Researcher: How does an antibody grip a greasy patch that has both positive and negative charges along its rim? That is the problem at this site on a thioredoxin family protein from Mycoplasmatota.

The target sequence is: MSTKIKETTKSGIFPAITNDKQALVVFHQKNCGACIMLEPVLEKLVEKKDVVVYKVDIHNDMEYTREVGIQGTPTILVYEFGKLVNTLVGYRSLDQLLKAL

The starting antibody Fv is: VH: EVQLVQSGAEVKKPGSSVKVSCKASGGIFRLSAISWVRQAPGQGLEWMGVILIIGDVKNYAQKFQGRVTITADESTSTAYMELSSLRSEDTAVYYCARMDVVDTSFVYWGQGTLVTVSS VL: NFMLTQPHSVSESPGKTVTISCTRSSGSIRSYDVQWYQQRPGSAPTTVIYEDDKRPSGVPDRFSGSIDSSSNSASLTISGLKTEDEADYYCQSFDDARFIHVFGGGTKLTVL

Modeller: All structures and outcomes here are computed rather than measured, so real binding may differ. H: and L: mark the antibody's heavy and light chains, target residues have no prefix, and numbering is sequential along each chain. The patch includes the helical residues I36, M37 and P40, with Y91 in a nearby loop and K44, D95, Q96 and K99 around it.

Researcher: Taking the start as the parent sequence, what do H:V57->Y and H:V102->F do?

Modeller: This variant comes out behind in the prediction. H:V57, in CDR-H2, only grazes G33 and I36, whereas H:V102, in CDR-H3, nestles against P40, K44 and L94 and forms a backbone-to-backbone hydrogen bond with L94. The variant has no reliable pose. Phenylalanine may crowd that close approach, but either mutation could be responsible.

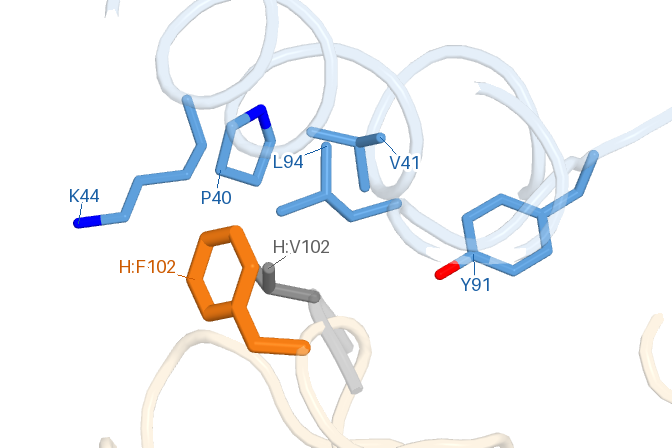
H:V102->F beside P40, K44 and L94, with the old side chain gray, the new one orange and target residues blue. Throughout, dashed lines are the polar contacts of just the one model drawn; the description keeps to bonds found in a majority of the models.

Researcher: What about H:I54->V with H:V102->Q?

Modeller: Predicted affinity falls. H:I54, in CDR-H2, just brushes I36, and the new contacts are uncertain. Glutamine is longer than valine and polar, so it plausibly suits the surface around P40 and L94 less well, though shortening H:I54 may also contribute.

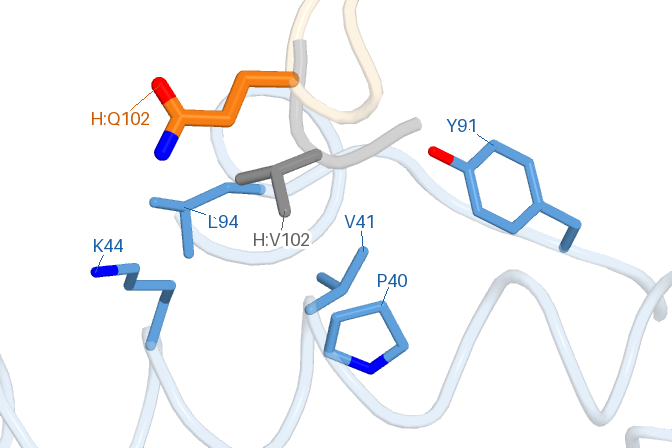
H:V102->Q overlaid on the parent pose, near P40, K44 and L94.

Researcher: And H:L31->F with H:G55->L?

Modeller: The pair is computed to be unfavorable. H:L31, in CDR-H1, rests on P40, while H:G55, in CDR-H2, lightly meets I36. Both mutations add bulk, and replacing glycine restricts the backbone. Without a dependable structure for the variant, crowding and loop strain remain guesses.

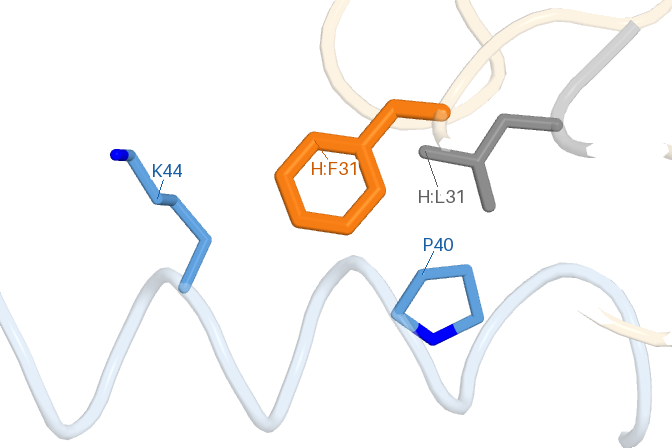
H:L31->F with target residues P40 and K44.

Researcher: How does L:F99->K fare on its own?

Modeller: It is predicted to diminish binding. This CDR-L3 phenylalanine lies against G33 and M37. Glycine leaves the helix backbone exposed to a flat ring, and methionine pairs well with aromatics. The model cannot place the variant with confidence, but a flexible, charged lysine probably gives up that fit.

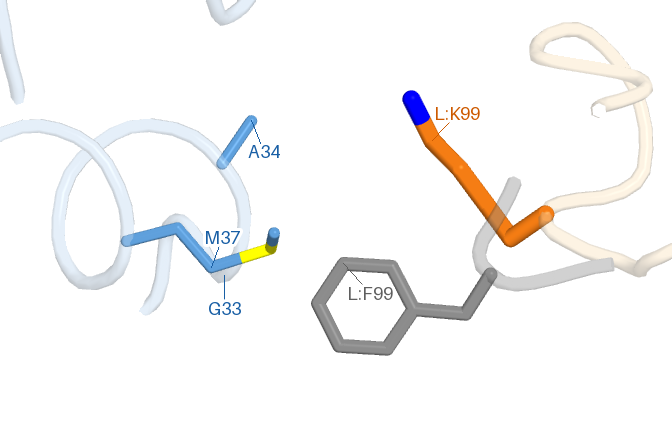
L:F99->K on the parent pose, beside G33, A34 and M37.

Researcher: What happens with H:G55->K and L:F99->Y?

Modeller: The variant is less likely to bind, by the model, and its pose is uncertain. Tyrosine keeps the ring that covers G33 and M37 but adds a hydroxyl, which needs room and a polar partner. Lysine brings bulk and charge to a position beside the hydrophobic I36. Either could account for the loss.

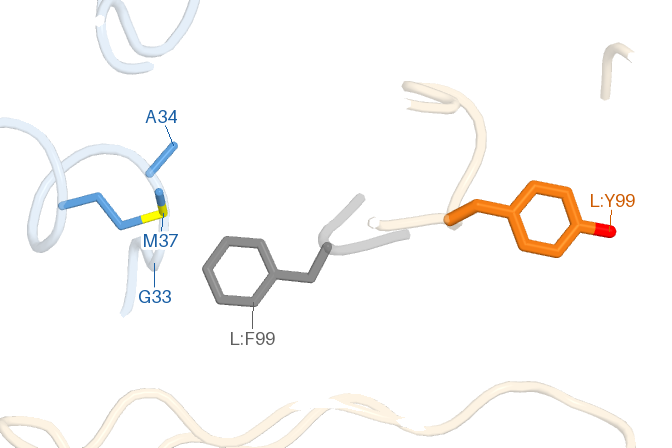
L:F99->Y overlaid on the parent pose, with G33, A34 and M37.

Researcher: What about H:V101->A together with L:D96->K?

Modeller: Predicted affinity falls. H:V101, in CDR-H3, sits against M37 and hydrogen-bonds through its backbone to Y91, which L:D96 in CDR-L3 also touches. No trustworthy pose emerges for the variant. Alanine may cover too little of M37, while lysine reverses a charge and lengthens the side chain beside Y91.

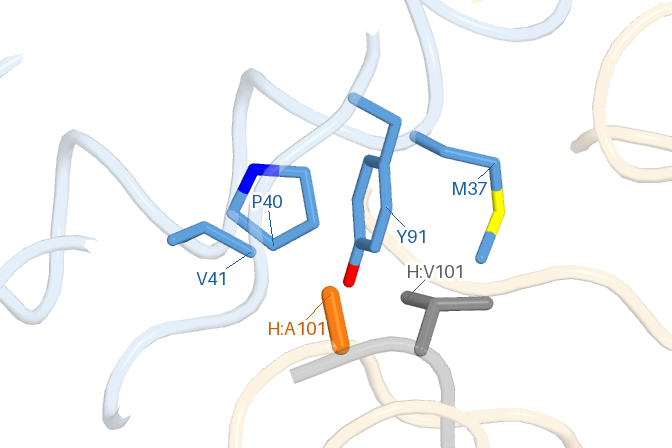
H:V101->A among M37, P40, V41 and Y91.

Researcher: In CDR-L2, what do L:E51->D and L:K54->E do?

Modeller: They come out ahead in the prediction, and this variant becomes the parent sequence. L:E51 sits near the similarly negative D95, whereas the shorter L:D51 lies against Q96 and hydrogen-bonds to it. L:K54 forms a salt bridge with D95, whereas L:E54 pairs with K99. The gain may come from eased repulsion at L:51, the new partners, or both.

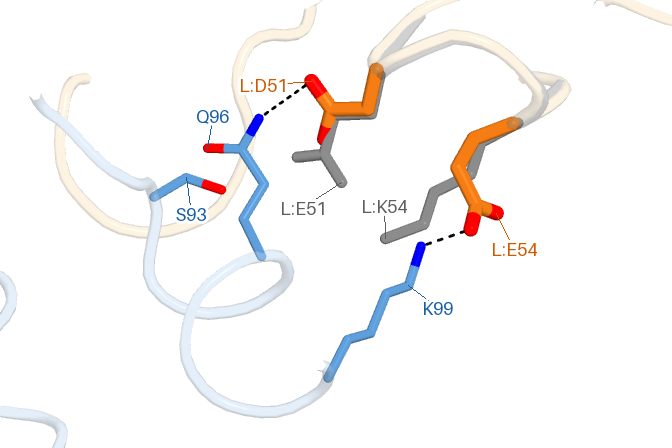
L:E51->D and L:K54->E near S93, Q96 and K99, with the earlier binder overlaid on the variant's pose.

Researcher: From that parent, what about L:D51->L with L:F99->N?

Modeller: Predicted affinity falls sharply, and the model settles on no clear pose. Leucine's side chain cannot make the aspartate's hydrogen bond to Q96, and asparagine offers G33 and M37 a small polar group in place of a ring. Each looks chemically mismatched, though their shares of the loss are unknown.

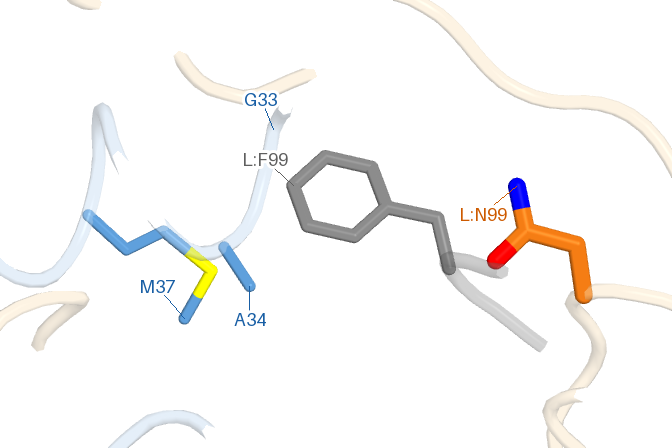
L:F99->N on the parent pose, next to G33, A34 and M37.

Researcher: And H:V101->W with H:V102->W?

Modeller: That variant comes out far behind in the prediction. In the parent, H:V101 covers M37 and H:V102 meets P40, V41 and K44, while their backbones bond to Y91 and L94 respectively. The tryptophans cannot be placed reliably. Their size may hold the loop too far out for those hydrogen bonds.

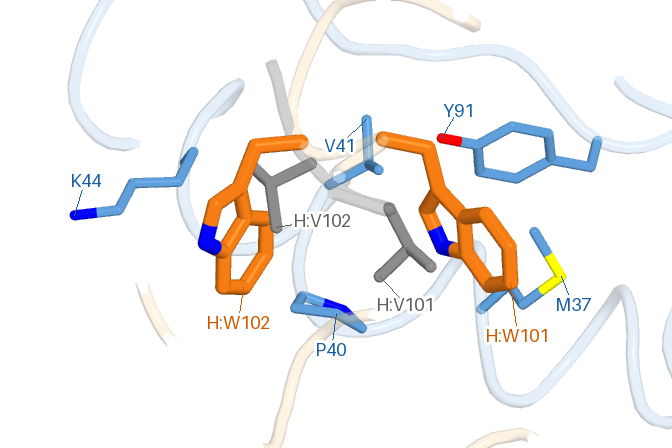
H:V101->W and H:V102->W on the parent pose, with M37, P40, V41, K44 and Y91.

Researcher: How do H:L52->A and H:G55->S fare?

Modeller: They are computed to be strongly unfavorable. H:L52, in CDR-H2, lies across I36 and M37, and H:G55 skims I36. The variant's contacts are unresolved, but alanine would likely lose much of that hydrophobic cover, and serine could disturb a loop shape that glycine allows.

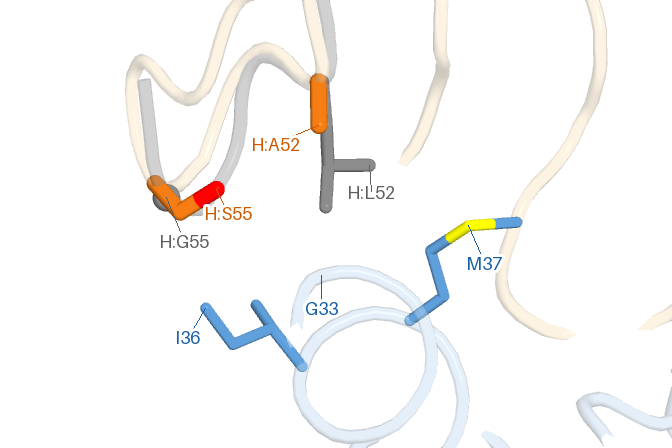
H:L52->A and H:G55->S overlaid on the parent pose, near G33, I36 and M37.

Researcher: What happens with L:D33->A and L:D51->E?

Modeller: Predicted affinity rises sharply, and both mutations enter the parent sequence. L:D33, in CDR-L1, hydrogen-bonds to Q96, which alanine hardly reaches. The restored L:E51 stays against Q96 and now hydrogen-bonds to S93. Elsewhere, H:D103 gains a salt bridge with K44. Both L:E51 and L:E54 end up near the negative D95, so proximity of like charges does not decide the outcome here. Removing the acid at L:33 may let this region settle differently, but neither mutation is seen alone.

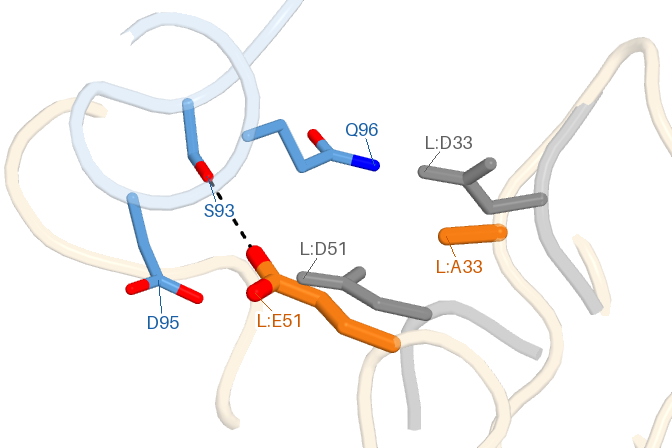
L:D33->A and L:D51->E beside S93, D95 and Q96.

Researcher: What about H:D103->T with L:D96->P?

Modeller: The variant is much less likely to bind, by the model. H:D103, in CDR-H3, has its salt bridge to K44 and a backbone-to-backbone hydrogen bond with D95. L:D96 now fits against A34, G90 and Y91 and hydrogen-bonds to the Y91 backbone. The new arrangement is uncertain, but threonine lacks the charge for a salt bridge, and proline removes a polar side chain and may bend CDR-L3.

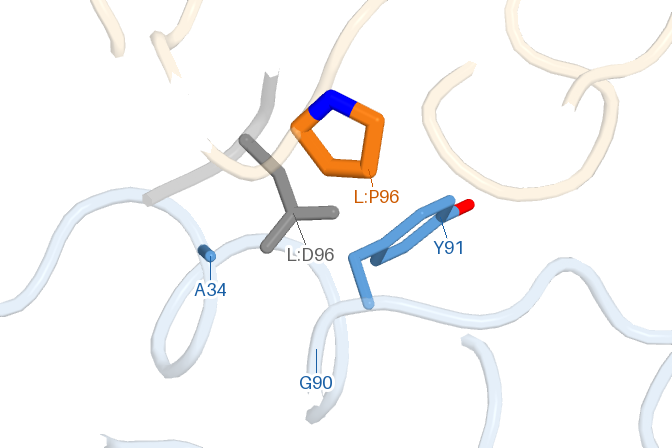
L:D96->P with A34, G90 and Y91.

Researcher: And H:V101->L with H:V102->W?

Modeller: These are predicted to diminish binding greatly, leaving no convincing pose. The parent's valines cover M37, P40 and K44 while their backbones bond to the target. Leucine is a milder change than tryptophan at H:101, yet the pair still fares badly. That fits a size limit at H:102, without clearing leucine.

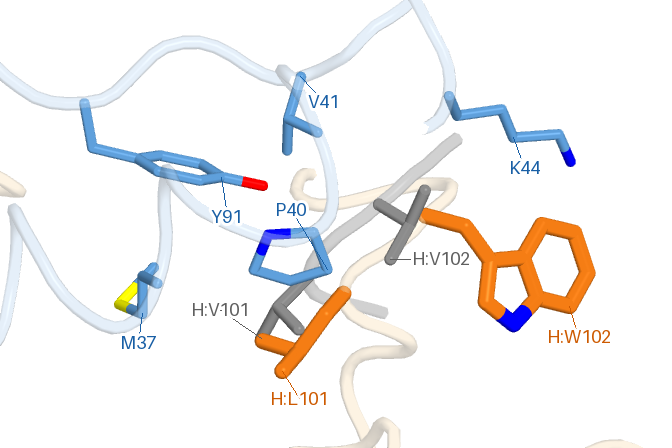
H:V101->L and H:V102->W on the parent pose, among M37, P40, V41, K44 and Y91.

Researcher: What does L:Y32->L do on its own?

Modeller: It is predicted to boost binding and is kept in the parent sequence. Neither tyrosine nor leucine at this CDR-L1 position touches the target consistently, so the contacts do not explain the gain. An indirect effect on loop shape is possible.

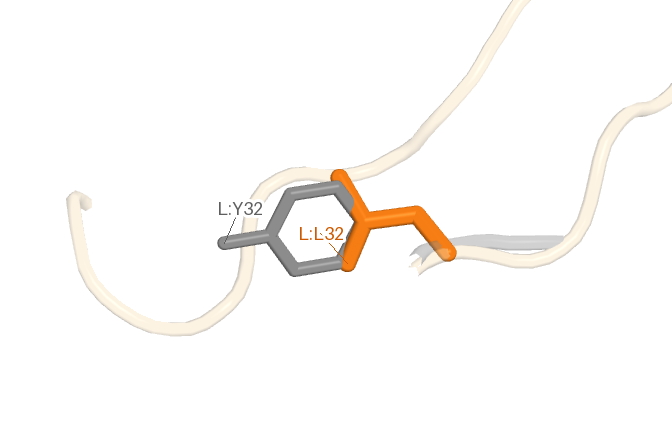
L:Y32->L, with no target residue close enough to be drawn.

Researcher: And L:D96->Y on its own?

Modeller: It comes out far behind in the prediction. Tyrosine still touches Y91, but loses the aspartate's contacts with A34 and G90 and its hydrogen bond to the Y91 backbone. This suggests a spot suited to a short hydrogen-bond acceptor, consistent with the variants carrying lysine or proline there.

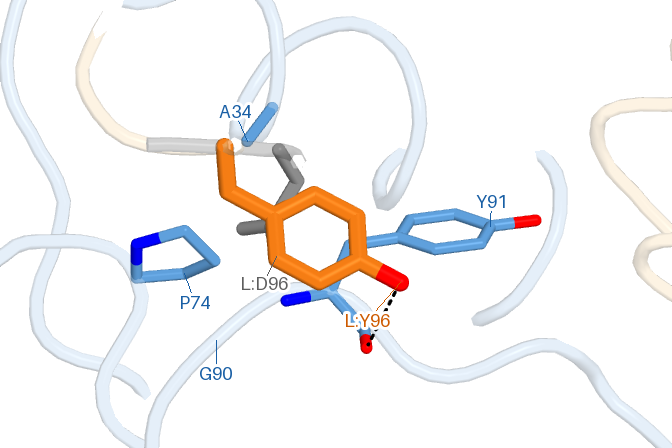
L:D96->Y near A34, P74, G90 and Y91.

Researcher: Which sequence is best overall?

Modeller: The one carrying L:Y32->L, L:D33->A and L:K54->E, with L:E51 as at the start and the heavy chain unchanged. It comes out far ahead of the start in the prediction, with a confidently modelled interface.

Its sequence is: VH: EVQLVQSGAEVKKPGSSVKVSCKASGGIFRLSAISWVRQAPGQGLEWMGVILIIGDVKNYAQKFQGRVTITADESTSTAYMELSSLRSEDTAVYYCARMDVVDTSFVYWGQGTLVTVSS VL: NFMLTQPHSVSESPGKTVTISCTRSSGSIRSLAVQWYQQRPGSAPTTVIYEDDERPSGVPDRFSGSIDSSSNSASLTISGLKTEDEADYYCQSFDDARFIHVFGGGTKLTVL

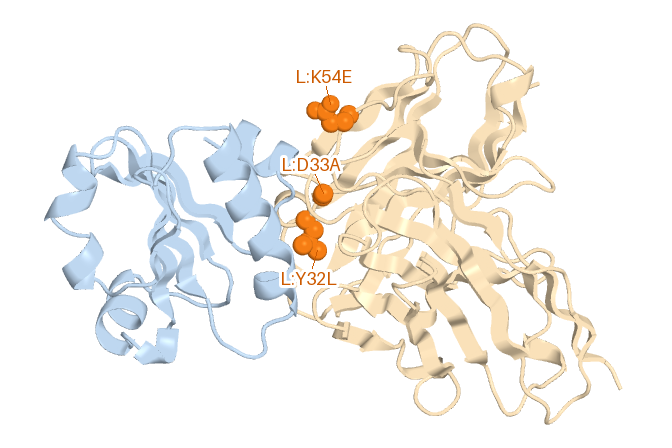
The whole final complex, with the target pale blue, the binder pale orange and side chains that differ from the start as orange spheres.

Researcher: So what does this target want from a binder?

Modeller: The predictions favor closely fitted hydrophobic cover: H:L31 and H:I54 on P40, H:L52 across I36 and M37, and the rings of L:F94 and L:F99 on M37. Compact valines at H:101 and H:102, followed by H:D103, accompany hydrogen bonds from the CDR-H3 backbone to Y91, L94 and D95. L:96 is best as aspartate, bonded to the Y91 backbone.

At the rim, the favored combination has glutamate at L:51 for S93 and Q96, glutamate at L:54 for K99, a small neutral residue at L:33 and leucine at L:32. The clearest things to avoid are lysine at L:99 and tyrosine at L:96. With less certainty, since those mutations come in pairs, the predictions also argue against resizing the CDR-H3 valines, trimming H:L52, replacing H:G55, adding polarity at L:99 or making L:51 hydrophobic.